Mutations in a minibinder against an HPt domain-containing protein

The target is an HPt domain-containing protein from Rhodobacterales.

Target sequence: MNVVDKIITLEQTESVRLDPDRLNSLYCQLGDTSALDVLCRTVEELALRLSNCERFWRQRDWADLRKCARSLVAISDQVGMTALARVAGDVAHSVDAGDAVATGATVGRLIRVGERSLTAVWDQQDLSV

Starting binder sequence: SEAERRYLEVISLLRAAKRFALEVIAELKGEGDPRNDEAIRQTGVRYRILEIAEEKVRRDYAAGLGDTPQYKKFLVFVERLIDRLVGEIEASR

Predicted complex (target, then binder):
Amino acid sequence: MNVVDKIITLEQTESVRLDPDRLNSLYCQLGDTSALDVLCRTVEELALRLSNCERFWRQRDWADLRKCARSLVAISDQVGMTALARVAGDVAHSVDAGDAVATGATVGRLIRVGERSLTAVWDQQDLSV
Amino acid sequence: SEAERRYLEVISLLRAAKRFALEVIAELKGEGDPRNDEAIRQTGVRYRILEIAEEKVRRDYAAGLGDTPQYKKFLVFVERLIDRLVGEIEASR
């Protein structure tokens, strides 16, 4: 059983919000076609980094976990995934504090919020047009 | 209807992309080369994205949204996402 499958079956309780101003800015700057291409790439990048955070945490690779979590903050902010950016920041902070229990808990939240954020991006596309 | 035809077309593309992802995973595993482990993992992630997209495509259509402008734009997004992910899966071989 991989962590992505487990989290989809467990998580339905955490809400997510996307910042429509960030999506609108992306569409305004790039135009509809280019913004869709950026969103597609971002969806893939977010999913890959979420999988990597789980893997680095499982391997106890704290340096790579912190680095991956910080990249998630940046990418999440680009598309207005405020909740995902906040939880990704919490992962990096927990690693920096050397708190293994908090790190595991925040990685769990990261994956749950990340999956919901990926799904929610489809609901927000029309608001930015 | 045109909405139903578009829906079925996108579902067919999603299913084909998912099948392709599984075939590539099986091929990479069959080679027995540990250098394939990252490509296998990444292709699994891309497969999961396709699953999530298919689930939403089906759910929104079943909810009666097929004729809405929002759903039509969503299907365009899904088609572009399929094209990207299939290209990345092909490149991982």

Every structure and outcome here is a computed prediction, and none comes from a binding measurement.

What does R48L, in helix 2, do to the starting binder? Predicted binding is much weaker. R48 forms a salt bridge with the target's E115, which leucine cannot make. Losing that pair is a plausible cause, but the candidate cannot be placed reliably on the target, so its contacts are uncertain. The starting design remains the current lead.

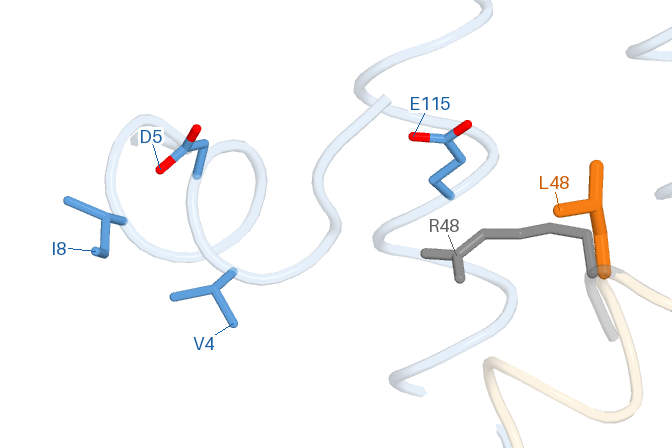
R48L near target V4, D5, I8 and E115, with the old side chain in gray, the new one in orange and target residues in blue. Only one of the repeated predictions is pictured each time, with dashes for its possible hydrogen bonds; only those that persist from model to model count as bonds in the text.

How does R41F, also in helix 2, fare? The modelled interface improves. The binder's arginine hydrogen-bonds to target S51 and N52 but sits near the positive charge of target R55. Phenylalanine rests against the same residues, probably replacing repulsion with a broad, uncharged contact. This candidate becomes the current lead, and R41F is carried forward.

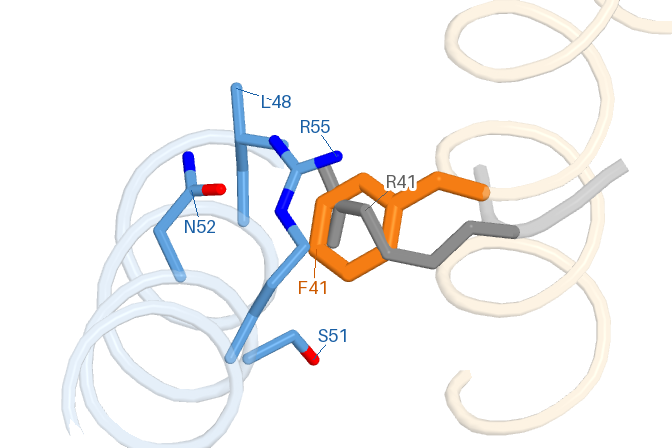
R41F beside target L48, S51, N52 and R55.

What follows when E88K reverses a charge in helix 3? Predicted binding stays about the same. E88 lies near the similarly charged target E44, whereas lysine forms a salt bridge with it, and binder R84 gains one with target D37. These contacts look favorable and do not explain the lack of benefit. The mutation is not kept.

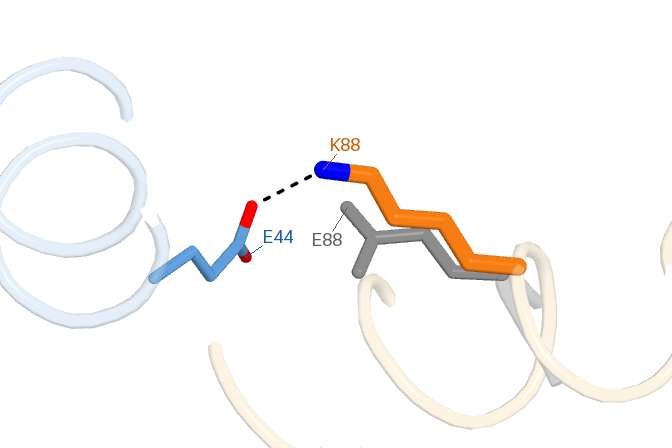
E88K beside target E44.

Does R48K, which preserves the positive charge, make a difference? Yes, the modelled interface deteriorates. The salt bridge to target E115 disappears, and lysine finds no lasting partner. Taken with the leucine result, this suggests that the position needs arginine's reach and its branched, hydrogen-bonding tip as well as its charge.

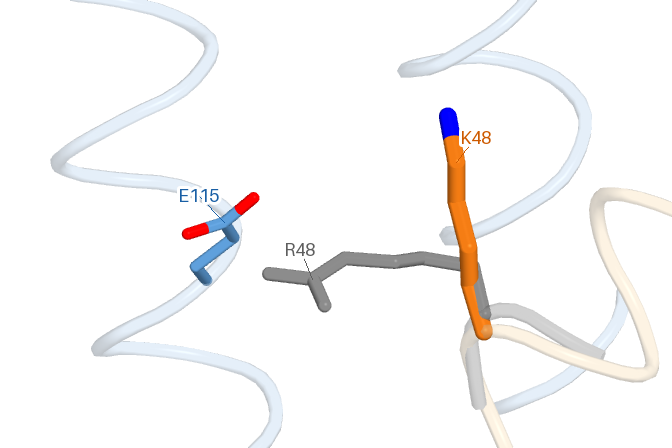
R48K with target E115.

What is the effect of Q70N in helix 3? The modelled interface is essentially unchanged. Glutamine has no consistent contact with the target in the current lead, and the shorter asparagine only grazes target D126. Exchanging these amides seems to put little at stake, and Q70 stays.

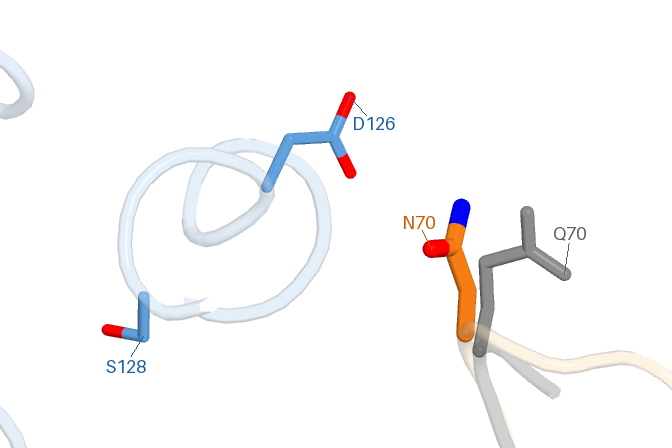
Q70N near target D126 and S128.

What happens when F41H exchanges one ring for another? Predicted binding becomes far weaker. Histidine still lies against target R55, but it hydrogen-bonds to target S51 and N52 where phenylalanine packs. Binder I52 also loses touch with target E115. Arginine hydrogen-bonds to the same residues and also trails phenylalanine, so this patch appears to favor a large nonpolar surface.

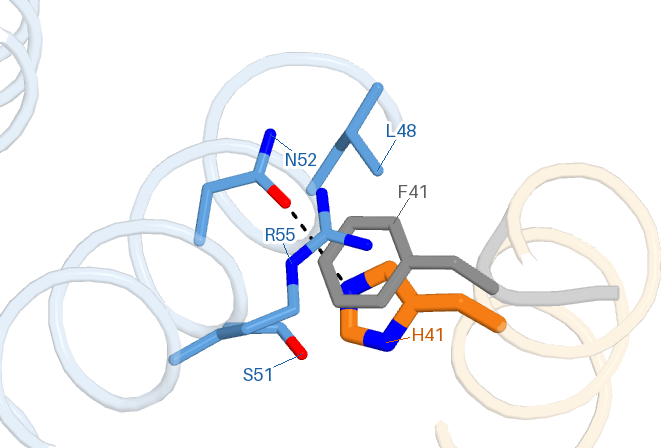
F41H beside target L48, S51, N52 and R55.

Does removing a helix 3 charge with K73M matter? Predicted binding holds about level. Neither the current lead's lysine nor the methionine keeps a stable contact with the target, which probably explains why the charge counts for little. The current lead keeps K73.

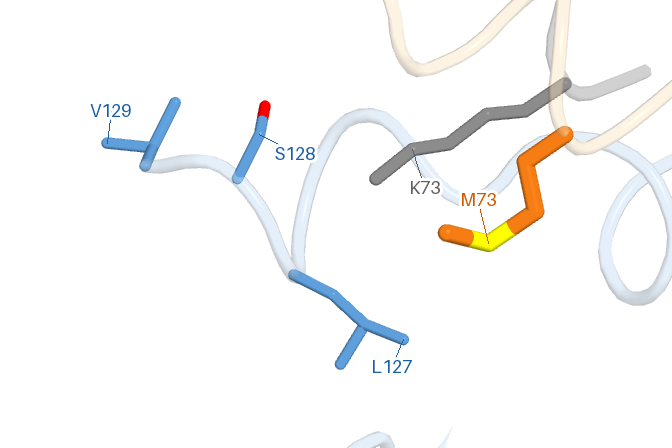
K73M near target L127, S128 and V129.

How does the candidate carrying F41S compare? Its modelled interface deteriorates. Phenylalanine covers target S51, N52 and R55, while the small serine only brushes S51. The salt bridge from binder R48 to target E115 is lost too. Nonpolar bulk again seems useful here, although the contacts do not explain why serine costs less than histidine.

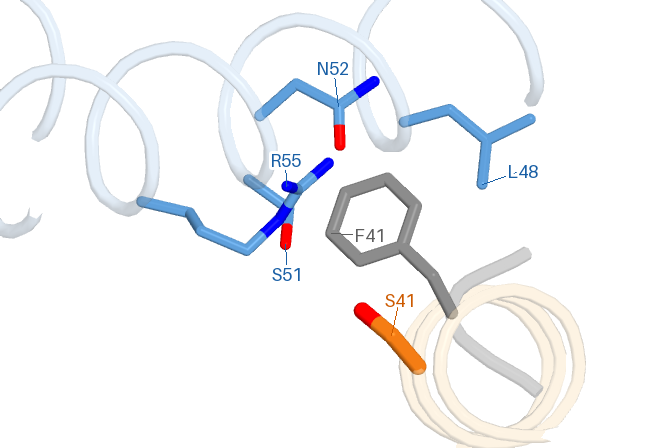
F41S beside target L48, S51, N52 and R55.

What comes of placing an aromatic ring in helix 2 with I52Y? Predicted binding is weaker. Isoleucine sits against target E115 and W122. Tyrosine keeps the W122 contact and hydrogen-bonds to target T119, but it leaves E115, which also loses its salt bridge to binder R48. The larger side chain may disturb its surroundings more than the new bond repays.

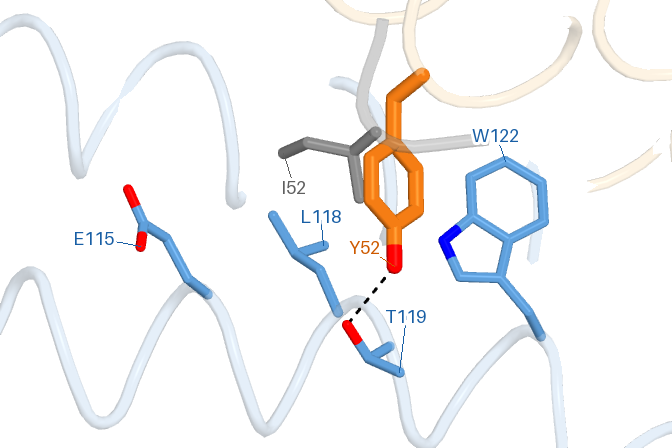
I52Y among target E115, L118, T119 and W122.

And what of K56Y, one turn farther along the helix? The modelled interface deteriorates. Lysine lies along target T119 and W122 and ends in a salt bridge with target D123. Tyrosine retains only the W122 contact, the binder shifts, and its R48 parts from target E115. Lysine's flexible carbon chain and charged tip appear to suit this mixed nonpolar and acidic site.

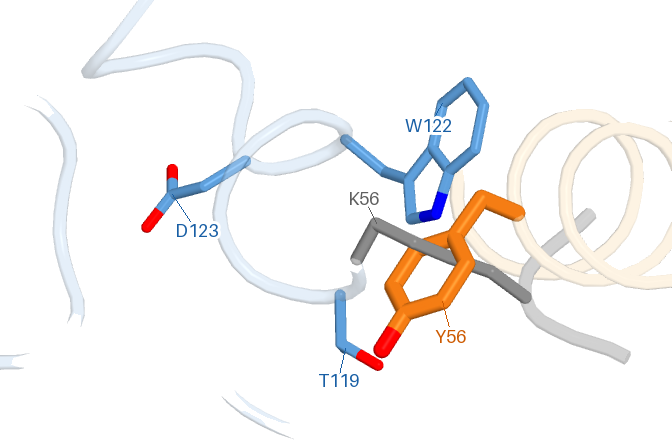
K56Y beside target T119, W122 and D123.

How does the design respond to I49K, in helix 2? The modelled interface deteriorates sharply. Isoleucine fits against target E44 and A47, while lysine pairs with E44 and gives up A47. The binder moves, its R48 reaches target A47, S51 and E54, and its V45, I52 and A53 lose packing contacts. A charge here probably disrupts the fit between the helices, even with a partner available.

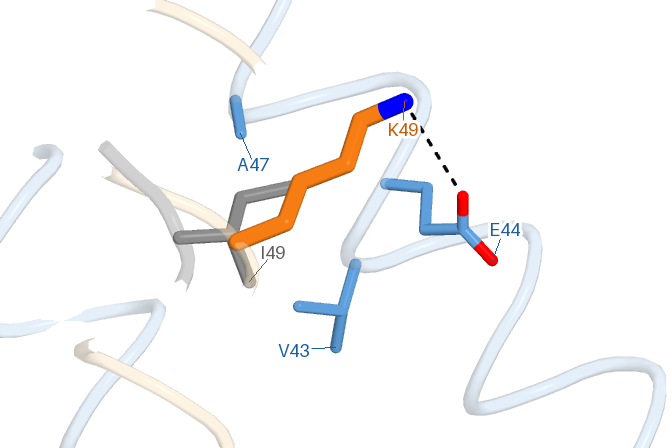
I49K facing target V43, E44 and A47.

What does the much longer side chain of A53R do in helix 2? Predicted binding is little changed. Alanine touches target W122, whereas arginine hydrogen-bonds to the backbone of target L118. Binder I52 gains contact with target T119, but both I52 and K56 come away from target W122. The gains and losses may cancel, and the mutation is not adopted.

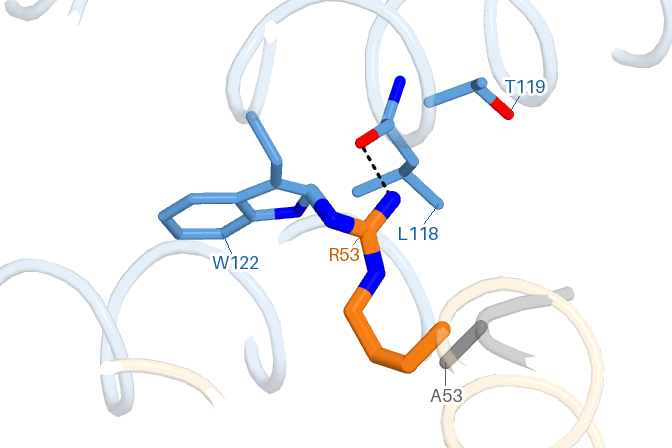
A53R near target L118, T119 and W122.

What results from E38K, a charge reversal early in helix 2? This candidate has weaker predicted binding. Glutamate forms a salt bridge with target R55, while lysine makes no persistent contact with the target. The likely cost is the lost attraction, since a positive side chain cannot pair with that arginine in the same way.

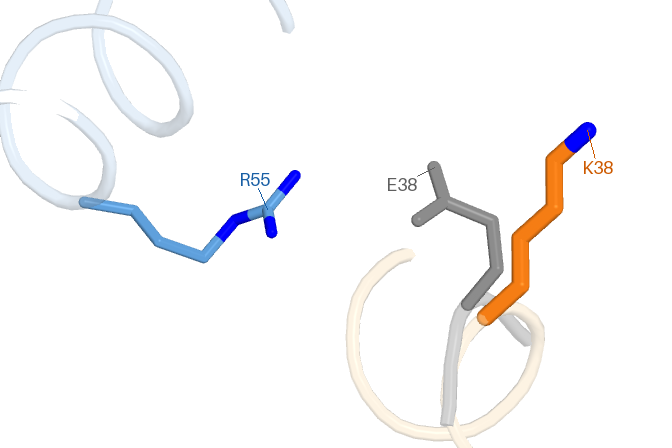
E38K with target R55.

How does I49M, which keeps the position nonpolar, turn out? The modelled interface deteriorates. Methionine preserves the contacts with target E44 and A47 and adds target V43. However, binder R48 and I52 separate from target E115, and binder A53 from target W122. Methionine and lysine are both long and unbranched, so isoleucine's compact shape may be what lets its neighbors settle.

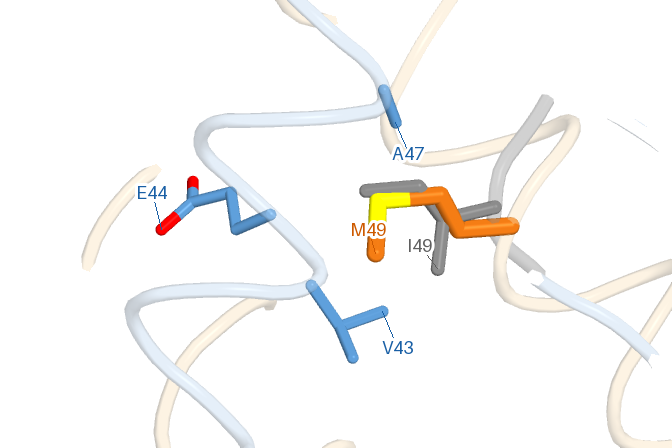
I49M facing target V43, E44 and A47.

What happens when F74G removes a side chain from helix 3? Predicted binding is roughly the same. Phenylalanine leans on target W122, while glycine only skims target W122 and Q125. Binder K73 gains a salt bridge with target D126, which might offset the lost packing. F74 remains in the current lead.

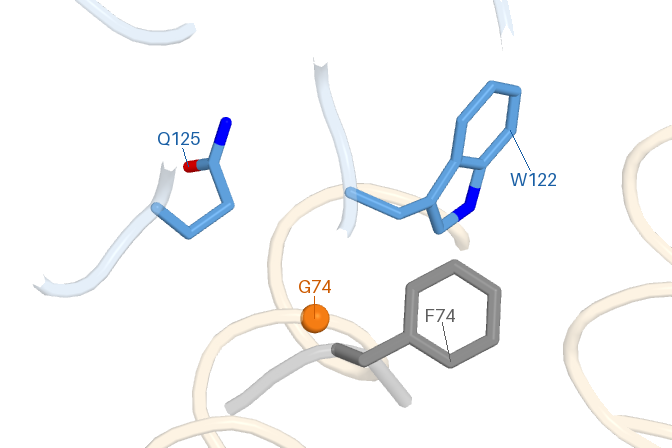
F74G near target W122 and Q125.

What does A53F bring to helix 2? Predicted binding is stronger. In place of alanine's contact with target W122, phenylalanine reaches target V43, L118 and T119. The binder shifts, bringing its loop residues L65 and T68, along with Q70, to target Q124. Since arginine gives no gain here, the benefit probably comes from nonpolar packing and the accompanying shift more than from size alone. This candidate becomes the current lead.

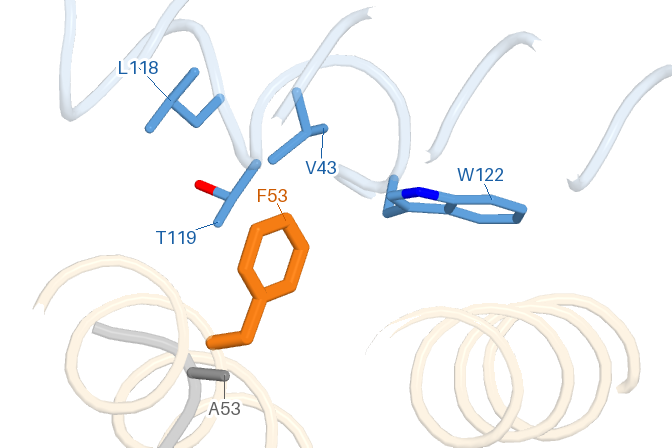
A53F among target V43, L118, T119 and W122.

The best design overall combines R41F and A53F. Its predicted binding is much stronger than that of the starting design, and its interface is modelled with confidence.

Final binder sequence: SEAERRYLEVISLLRAAKRFALEVIAELKGEGDPRNDEAIFQTGVRYRILEIFEEKVRRDYAAGLGDTPQYKKFLVFVERLIDRLVGEIEASR

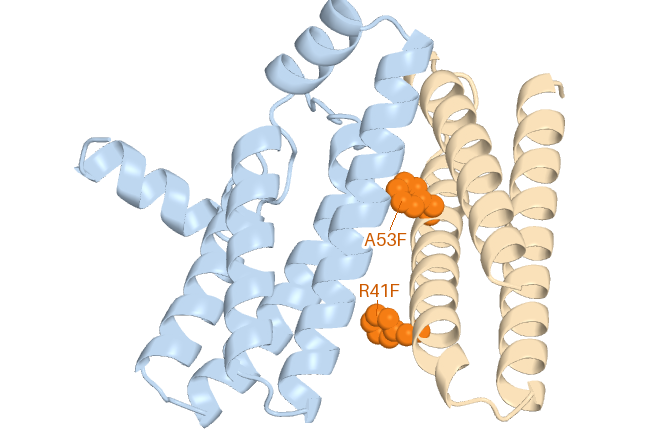
The whole final complex, with the target in pale blue, the binder in pale orange and the side chains from R41F and A53F as orange spheres.

Against this target, the predictions favor a binder whose helix 2 presents well-fitted nonpolar side chains. Phenylalanine is the best of the residues tried at binder position 41, over target S51, N52 and R55, and at position 53, against target V43, L118 and T119. Between them, isoleucine is favored at positions 49 and 52. The predictions also favor the salt bridges around this strip: binder E38 with target R55, binder R48 with target E115, and binder K56 with target D123.

Helix 3 supplies a further contact surface, with binder F77 against target L36, L39, C40 and W122, and binder R80 and R84 paired with target D37 and E44, respectively. These positions are untested, as is binder V45 against target A47 and L48, so their importance is inferred from the structure alone. The mutations tried at binder positions 70, 73, 74 and 88 make little predicted difference, though all precede the shift that comes with A53F.

The predictions disfavor polar or small residues at binder position 41, long flexible ones at 49, tyrosine at 52 or 56, lysine at 38, and replacing R48 even with lysine. They favor preserving the fit of helix 2 as a whole over adding a hydrogen bond or salt bridge that displaces neighboring contacts.